# Nanobody design against a DUF960 domain protein from Butyricicoccus pullicaecorum

The target is a DUF960 domain-containing protein from the bacterium Butyricicoccus pullicaecorum; the chain used here may be one domain of it. The binder is a nanobody, a single antibody domain with three variable loops (CDR1 to CDR3) on a conserved framework. Every structure here is a computed model, and whether a substitution strengthens or weakens binding is likewise a computational prediction that no measurement has confirmed.

Target sequence: MKPRYITCGIQTTIPPWLQTLLWYMRDSMEVSERDYLQIFHLSCDGDRQRIEHTQEQPEYKHIVTIPGEQPVEVKVYIIEDPDHITMLLADEY

Starting nanobody: QVQLQESGGGLVQPGGSLRLSCAASGSISGIDDVGWYRQAPGKQREPVAISRKRGLIYYAEPVKGRFTISRDNAQNKVYLQMNSLKPEDTAVYYCWLRPGPGAPDSWGQGTQVTVSS

A model of the two together, with the target as the first chain:
Amino acid sequence: MKPRYITCGIQTTIPPWLQTLLWYMRDSMEVSERDYLQIFHLSCDGDRQRIEHTQEQPEYKHIVTIPGEQPVEVKVYIIEDPDHITMLLADEY
Amino acid sequence: QVQLQESGGGLVQPGGSLRLSCAASGSISGIDDVGWYRQAPGKQREPVAISRKRGLIYYAEPVKGRFTISRDNAQNKVYLQMNSLKPEDTAVYYCWLRPGPGAPDSWGQGTQVTVSS
């Protein structure tokens, strides 16, 4: 299992429970092939956290809306490199 | 299929310099990330330097300040300037190219760098 890292931006912006959920969503994908770039659009749906998880090739889209304290509005990436995997804010890429 | 050809490896004394080159050819759909990895005998392959699509550059801690990655997207080439070489830098160096989503990563065959007196 490759080592996993988060950036300072993730550490300061994404609460730990949400980080855990994003890792789980990536790990539980039911697709023929997992691409190197996983895209998570985090948005507010009232007082709930909406998470839209996509990858470009092959196309995949999964939306989860859950109760959350102070929903976060940001785009997050998980990028797989040959030797490790990193979670980062999209604007850090 | 992208094909990668490394050159510039060889035997050099400690404190010396080498410049590795990597030429990419074939059906290139894009160039998102490029980089250099290395593998010493008995060790796992490790990253050395990665140049990201948007210009962010990563260097492994042991090579910071000594190695410089550069890329020429117009000519599909990647370079690694290696200065102040140490015996610990002895390894096979591999060029790595990530075209983008939906296309597989590509690896070169590797070029040997040996730093010894």

Numbering runs sequentially along each chain, so nanobody positions do not follow an antibody numbering scheme.

The starting design sits on an acidic patch with aromatic residues in it. The target contributes Glu80 and Asp81 from a strand, and Tyr36, Glu56, Pro82, Asp83 and the C-terminal Tyr93 from loops. On the binder side, Asp32 and Asp33 in CDR1 hydrogen-bond to Tyr36 and Tyr93. In CDR2, Arg52 forms a salt bridge with Asp81 and, like Arg54, packs against Tyr93. In CDR3, Trp96 rests on Pro82, Arg98 reaches Tyr36, Glu80 and Asp81, and Pro101 packs against Tyr36 and Glu56. Framework residues Tyr37, Pro47 and Trp107 cover Pro82 and Asp83.

Each round changes the working design, meaning the best design so far.

## 1. Tyr58Asn

This substitution swaps a large aromatic residue in CDR2 for a small polar one. Tyr58 has no steady contact with the target.

Judged against the working design, the Tyr58Asn variant's hold on the target is predicted to be firmer, and it becomes the new working design. Asn58 makes no steady contact either, and the hydrogen bond from the binder's Asp33 to the target's Tyr93 disappears from the model. The contacts do not explain the gain.

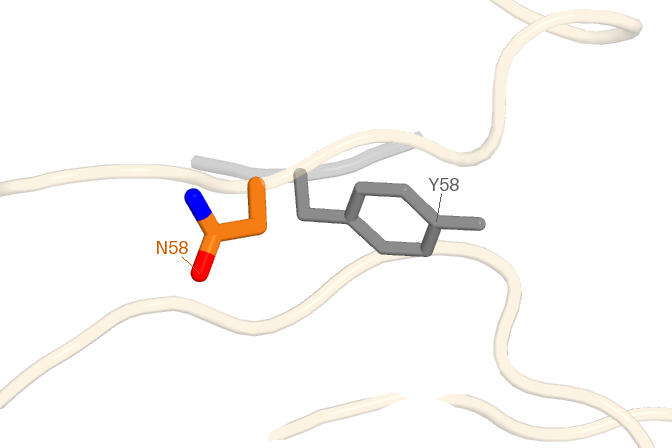
Close-up of Tyr58Asn, with the old side chain in gray and the new one in orange; target residues would be blue, but none is close enough to be drawn. These views use one predicted model apiece and draw its polar contacts as dashes; the description keeps to bonds found in a majority of the models.

## 2. Ile50Phe/Arg52Thr/Gly100Ser

Two substitutions fall in CDR2 and one in CDR3. Ile50 lightly touches the target's Asp81, Arg52 pairs with Asp81 and packs against Tyr93, and Gly100 brushes Tyr36.

Affinity annotation (Ile50Phe/Arg52Thr/Gly100Ser, predicted): a steep decline from the working design, which stays as it was. The variant's pose is too uncertain for its contacts to be read. Threonine is short and uncharged, so it probably cannot replace Arg52's grip on Asp81, though the three changes cannot be separated.

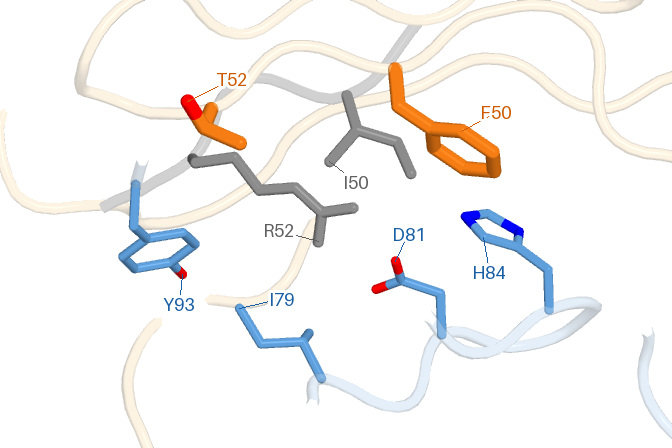
Close-up of Arg52Thr and Ile50Phe with the target's Ile79, Asp81, His84 and Tyr93.

## 3. Ile50Tyr/Arg52Ala/Arg54Ser

All three positions are in CDR2. Ile50 lightly touches Asp81, Arg52 holds its salt bridge with Asp81 and packs against Tyr93, and Arg54 also packs against Tyr93.

Carrying Ile50Tyr/Arg52Ala/Arg54Ser, the binder is predicted to bind worse than the working design, which is kept. Tyr50 makes light contact with Asp81 and Tyr93, Ala52 still packs against Tyr93, and Ser54 hydrogen-bonds to Tyr93's backbone. Elsewhere, Asp33 regains its hydrogen bond to Tyr93 and the backbone of Gly102 bonds to Asp35, while Pro101 loses its packing on Asp35. These gains apparently do not make up for what is lost, perhaps chiefly the charge pairing with Asp81.

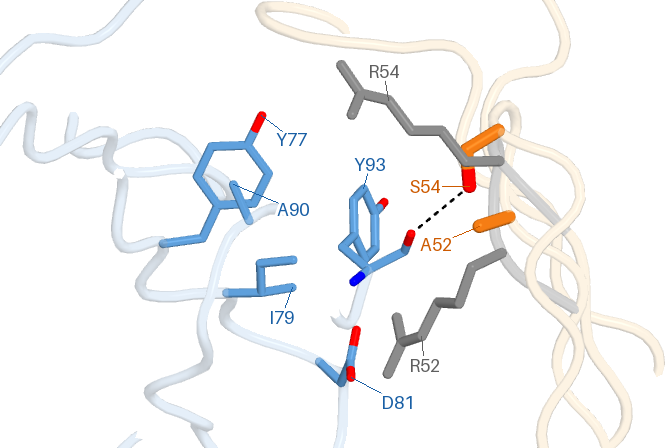
Close-up of Arg52Ala and Arg54Ser with the target's Tyr77, Ile79, Asp81, Ala90 and Tyr93.

## 4. Arg54Asn/Trp96Gly/Arg98Met

One CDR2 and two CDR3 residues change. Arg54 packs against Tyr93 and Trp96 against Pro82. Arg98 packs on Tyr36, hydrogen-bonds to the backbone of Glu80 and forms a salt bridge with Asp81.

Our calculations indicate that Arg54Asn/Trp96Gly/Arg98Met strongly disfavors complex formation with the target, so the working design stands. No reliable placement emerges for the variant. The set removes two positive charges and a large aromatic surface, a likely cost on an acidic site, but the shares cannot be divided.

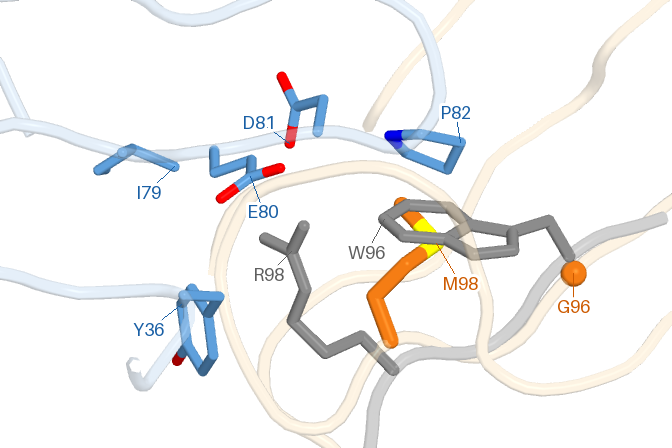
Close-up of Arg98Met and Trp96Gly, laid onto the earlier design's pose, with the target's Tyr36, Ile79, Glu80, Asp81 and Pro82.

## 5. Asp32Ser/Asp33Leu/Pro101Tyr

Two neighbours in CDR1 change along with a CDR3 proline. Asp32 hydrogen-bonds to Tyr36. Asp33 lies near the target's Asp81, a pairing of like charges. Pro101 packs among Asp35, Tyr36, Glu56 and Gln57.

Judged against the working design, the Asp32Ser/Asp33Leu/Pro101Tyr variant's hold on the target is predicted to be far looser, and nothing is carried forward. The model does not settle on a dependable pose. Tyrosine is much bulkier than proline and may not fit among four target residues, but either CDR1 change could also be responsible.

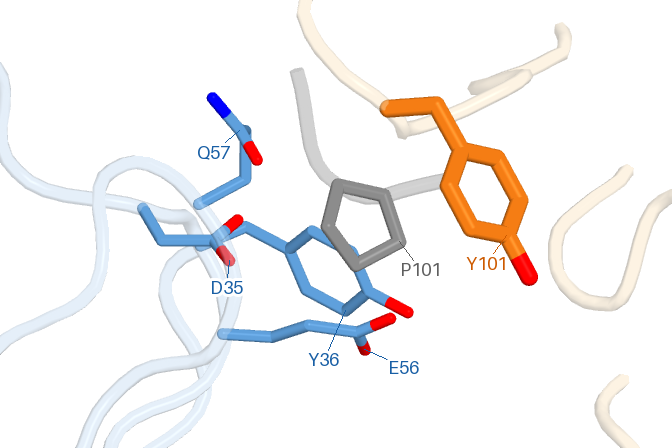
Close-up of Pro101Tyr, laid onto the earlier design's pose, with the target's Asp35, Tyr36, Glu56 and Gln57.

## 6. Ile50Tyr

This CDR2 substitution is made alone. Ile50 has only a slight contact with Asp81.

Affinity annotation (Ile50Tyr, predicted): no real departure from the working design, which is retained. Tyr50 lightly touches Asp81 and His84, so a larger, more polar side chain adds little at this edge. The result also suggests that the decline in round 3 owes more to the changes at Arg52 and Arg54.

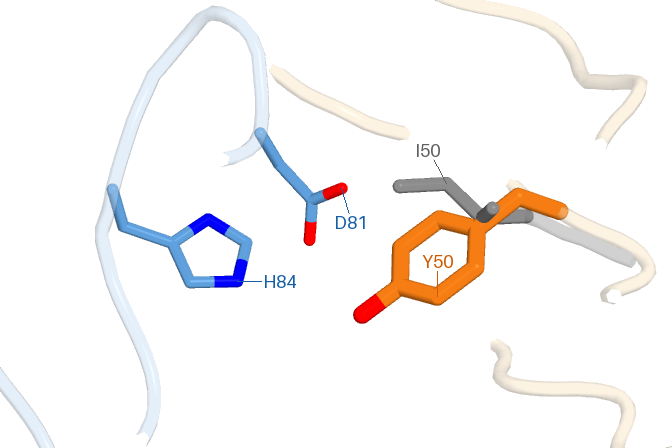
Close-up of Ile50Tyr with the target's Asp81 and His84.

## 7. Lys53Phe

Lys53, in CDR2, lightly touches Tyr93. Phenylalanine replaces its positive charge with an aromatic ring.

Carrying Lys53Phe, the binder is predicted to bind worse than the working design, which remains in place. Phe53 touches Tyr93 just as lightly, so the contacts alone do not account for the loss. The missing positive charge, close to an acidic target, is a plausible cause.

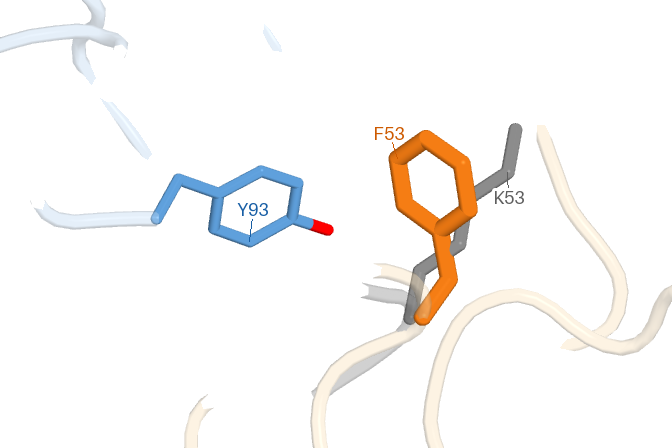
Close-up of Lys53Phe with the target's Tyr93.

## 8. Arg54Gln/Gly100Lys

This round removes a positive charge in CDR2 and adds one in CDR3. Arg54 packs against Tyr93, and Gly100 makes slight contact with Tyr36.

Our calculations indicate that Arg54Gln/Gly100Lys disfavors complex formation with the target, and the working design is unchanged. Gln54 keeps the packing on Tyr93, while Lys100 has no steady contact. Packing at position 54 is evidently not enough to preserve binding in this pair; the lost charge there may matter, but the two changes are not separated.

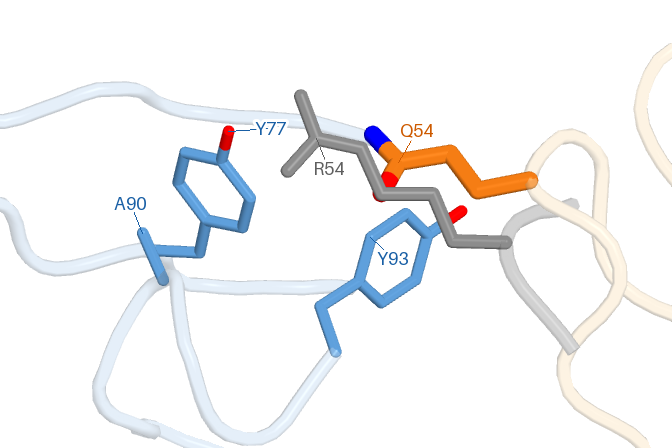
Close-up of Arg54Gln with the target's Tyr77, Ala90 and Tyr93.

## 9. Arg52Tyr/Leu56Arg/Gly100Arg

Arg52 forms the salt bridge with Asp81 and packs against Tyr93. Leu56, also in CDR2, packs against Tyr93. Gly100 in CDR3 lightly touches Tyr36.

Judged against the working design, the Arg52Tyr/Leu56Arg/Gly100Arg variant's hold on the target is predicted to be firmer, and all three substitutions are carried forward. Tyr52 hydrogen-bonds to Asp81 and packs against both Asp81 and Tyr93. Arg56 packs against Glu92 and Tyr93, Arg100 keeps only a light touch on Tyr36, and Asp33 now both hydrogen-bonds to and packs on Tyr93. Arginine beside the acidic Glu92 is a favorable charge match, though no single change can claim the gain.

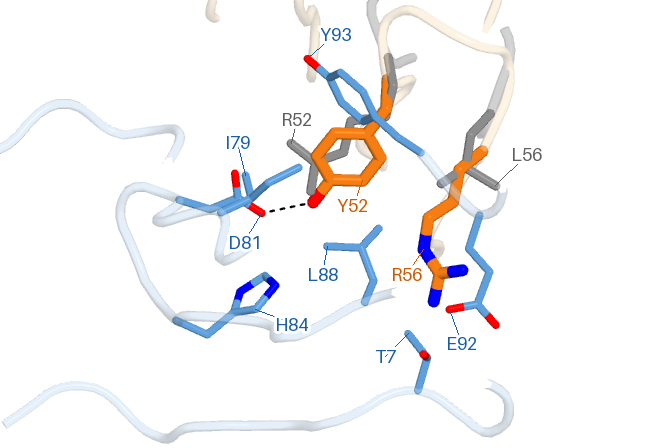
Close-up of Arg52Tyr and Leu56Arg with the target's Thr7, Ile79, Asp81, His84, Leu88, Glu92 and Tyr93.

## 10. Tyr52Phe

This single substitution removes only a hydroxyl group. Tyr52 hydrogen-bonds to Asp81 and packs against Asp81 and Tyr93.

Affinity annotation (Tyr52Phe, predicted): a steep decline from the working design, which keeps Tyr52. The variant has no pose that can be trusted. Phenylalanine keeps the aromatic ring but cannot make the side-chain hydrogen bond to Asp81, which suggests that this polar contact matters a great deal.

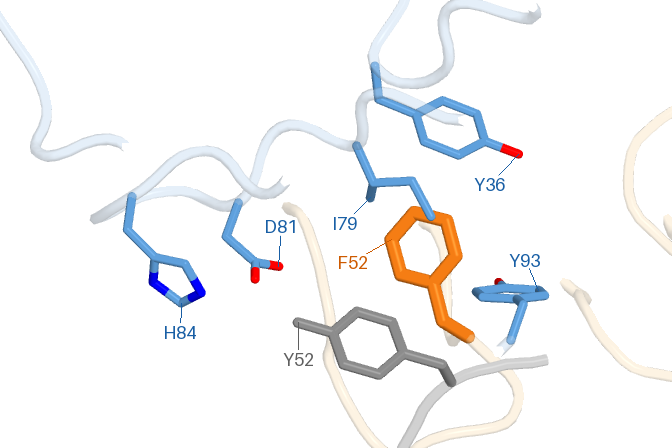
Close-up of Tyr52Phe with the target's Tyr36, Ile79, Asp81, His84 and Tyr93.

## 11. Asp32Gly/Arg56Gln

Asp32 in CDR1 hydrogen-bonds to Tyr36 and packs on it. Arg56 in CDR2 packs against Glu92 and Tyr93.

Carrying Asp32Gly/Arg56Gln, the binder is predicted to bind far worse than the working design, and both residues are kept. The new contacts cannot be read with confidence. Glutamine is polar but uncharged, so it loses the charge match with Glu92; glycine removes a whole side chain at the other position, and the pair does not show which matters more.

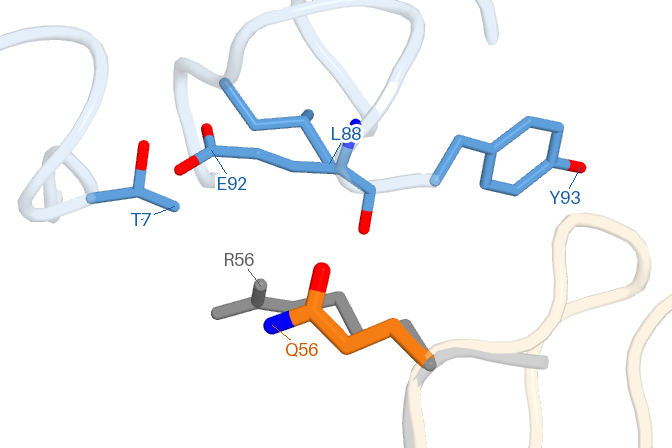
Close-up of Arg56Gln, laid onto the earlier design's pose, with the target's Thr7, Leu88, Glu92 and Tyr93.

## 12. Pro101Asn/Gly102Ala

These neighbours lie in CDR3. Pro101 packs against Tyr36 and Glu56, and Gly102 lightly touches Asp35 and Gln57.

Our calculations indicate that Pro101Asn/Gly102Ala strongly disfavors complex formation with the target, so the working design stays. Asn101 loses steady contact, and Ala102 touches only Gln57. Farther away, Asp33 no longer packs on Tyr93, nor Arg56 on Glu92. Asparagine is more polar than proline and probably suits the packing beside Tyr36 less well, although Gly102Ala may contribute.

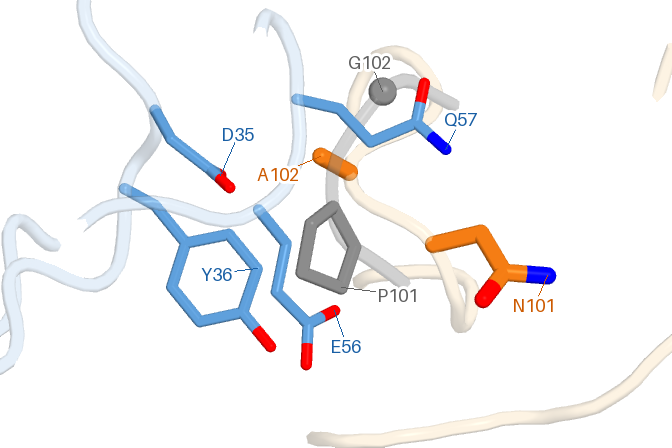
Close-up of Pro101Asn and Gly102Ala with the target's Asp35, Tyr36, Glu56 and Gln57.

## 13. Asp33Leu/Arg56Trp/Asn58Phe

Asp33 in CDR1 hydrogen-bonds to Tyr93 and packs on it. Arg56 packs against Glu92 and Tyr93, and Asn58 lightly touches His84. All three replacements are hydrophobic.

Judged against the working design, the Asp33Leu/Arg56Trp/Asn58Phe variant's hold on the target is predicted to be far looser, and none of the three is kept. The modelled complex is too unsure to show new contacts. Leucine cannot make Asp33's side-chain hydrogen bond, and tryptophan lacks Arg56's charge; either loss could weigh heavily here.

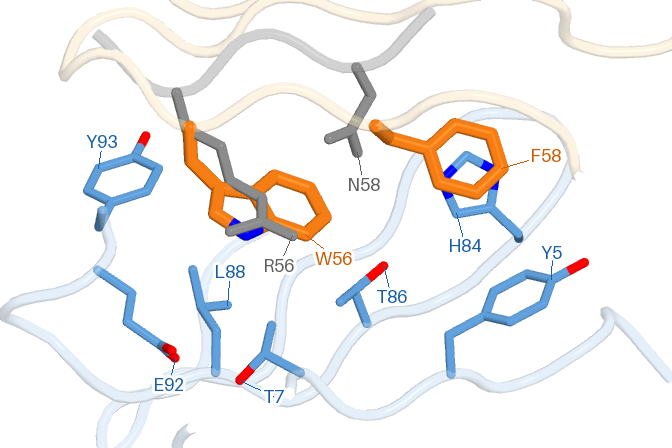
Close-up of Arg56Trp and Asn58Phe with the target's Tyr5, Thr7, His84, Thr86, Leu88, Glu92 and Tyr93.

## 14. Gly55Asp/Trp96Asp/Gly102Arg

Gly55 in CDR2 slightly touches Tyr93. In CDR3, Trp96 packs against Pro82, and Gly102 lightly touches Asp35 and Gln57.

Affinity annotation (Gly55Asp/Trp96Asp/Gly102Arg, predicted): a large decline from the working design, which is unaltered. Again, no firm pose is available. Replacing Trp96 with aspartate exchanges a broad aromatic surface for a negative charge near the target's own acids, a likely penalty, but the other two changes may add to it.

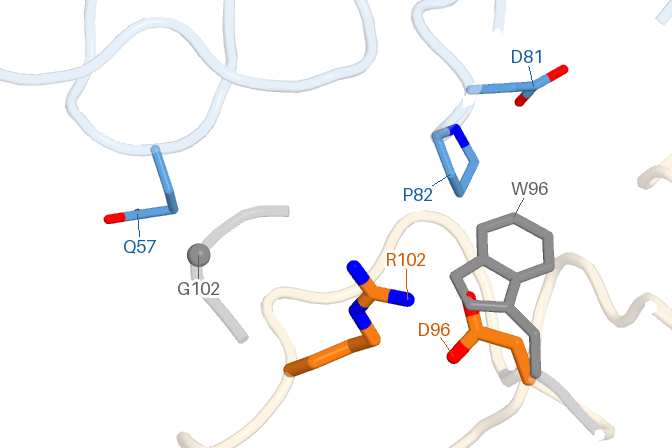
Close-up of Gly102Arg and Trp96Asp, laid onto the earlier design's pose, with the target's Gln57, Asp81 and Pro82.

## 15. Asp32Ser/Arg54Lys

Asp32 hydrogen-bonds to Tyr36 and packs on it. Arg54 hydrogen-bonds to the backbone of Ala90 and packs against Tyr93.

Carrying Asp32Ser/Arg54Lys, the binder is predicted to bind better than the working design and takes its place. Lys54 keeps both of the arginine's contacts, while Ser32 has no steady contact at all. The contacts therefore show a loss and no gain; relief from a negative charge facing an acidic target is one possible explanation.

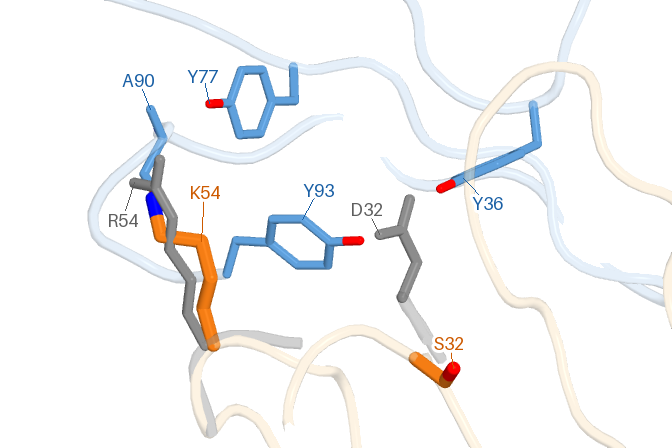
Close-up of Arg54Lys and Asp32Ser with the target's Tyr36, Tyr77, Ala90 and Tyr93.

## 16. Arg56Lys/Arg98Tyr

Arg56 packs against Glu92 and Tyr93. Arg98 packs on Tyr36, hydrogen-bonds to the backbone of Glu80 and forms a salt bridge with Asp81.

Our calculations indicate that Arg56Lys/Arg98Tyr strongly disfavors complex formation with the target, so both arginines remain. The pose is not dependable enough to list contacts. Lysine keeps the charge at position 56, whereas tyrosine cannot form the salt bridge with Asp81, so Arg98Tyr looks the likelier cause, without proof.

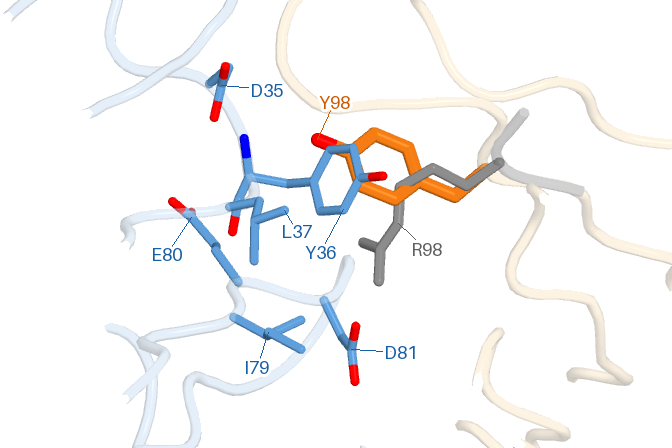
Close-up of Arg98Tyr, laid onto the earlier design's pose, with the target's Asp35, Tyr36, Leu37, Ile79, Glu80 and Asp81.

## 17. Trp96Asn/Arg98Val

Trp96 packs against Pro82, and Arg98 again links Tyr36, Glu80 and Asp81.

Judged against the working design, the Trp96Asn/Arg98Val variant's hold on the target is predicted to be far looser, and the substitutions are dropped. The model offers no convincing arrangement of the complex. Valine has neither the charge nor the length of arginine, and asparagine has no aromatic surface, so both changes probably hurt.

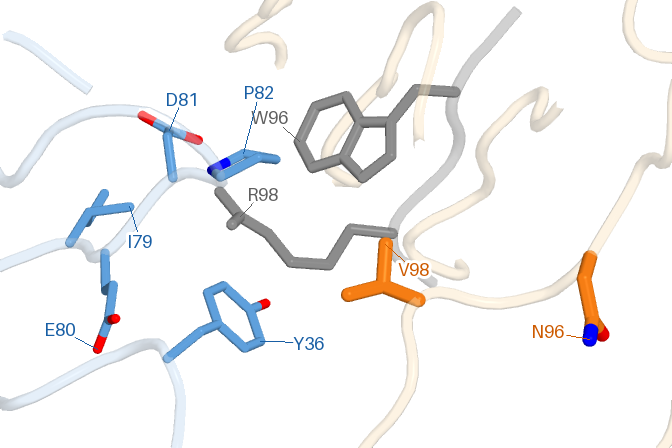
Close-up of Arg98Val and Trp96Asn with the target's Tyr36, Ile79, Glu80, Asp81 and Pro82.

## The final design

The best design overall is the one set in round 15. It differs from the start by Asp32Ser, Arg52Tyr, Arg54Lys, Leu56Arg, Tyr58Asn and Gly100Arg. It is predicted to bind far better than the starting design, and its modelled interface is confident.

Final nanobody: QVQLQESGGGLVQPGGSLRLSCAASGSISGISDVGWYRQAPGKQREPVAISYKKGRINYAEPVKGRFTISRDNAQNKVYLQMNSLKPEDTAVYYCWLRPRPGAPDSWGQGTQVTVSS

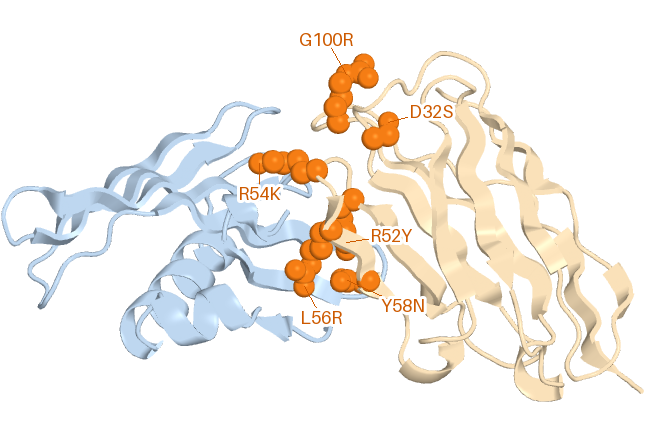
The whole final complex, with the target in pale blue, the binder in pale orange and the side chains that differ from the start as orange spheres.

## What this target wants from a binder

The predictions favor a binder that meets the target's acids with positive or hydrogen-bonding side chains and its exposed rings and proline with well-fitted packing.

Position 52 gives the clearest lesson. Tyrosine, which both packs and hydrogen-bonds to Asp81, is favored, and removing its hydroxyl alone is predicted to be very costly. Threonine and alanine also fare poorly there, though always alongside other changes. At position 98, arginine is the residue to keep: methionine, tyrosine and valine all coincide with large predicted losses, each in a combination.

Around Tyr93 and Glu92, positive charge looks useful. Lys53 is better kept than replaced by phenylalanine, a result from a single substitution. Position 54 does well with lysine, while serine, asparagine and glutamine appear only in weaker variants. Arginine is favored at 56, with glutamine, tryptophan and lysine untested on their own.

Trp96 against Pro82 and Pro101 beside Tyr36 and Glu56 are best left alone; every variant that changes either is predicted to be far worse, always with companions. Asp33 deserves similar caution, since both leucine variants fail, whereas Asp32 can evidently give way to serine. The framework contacts from Tyr37, Pro47 and Trp107 persist in the final model but are never tested by substitution.

The main things to avoid are losing the polar or charged contacts to Asp81, trading positive residues near Tyr93 for neutral ones, and disturbing the packing of CDR3. Contact lists have limits as a guide, too: the predicted gains from Tyr58Asn and from Asp32Ser/Arg54Lys come without any new contact to explain them.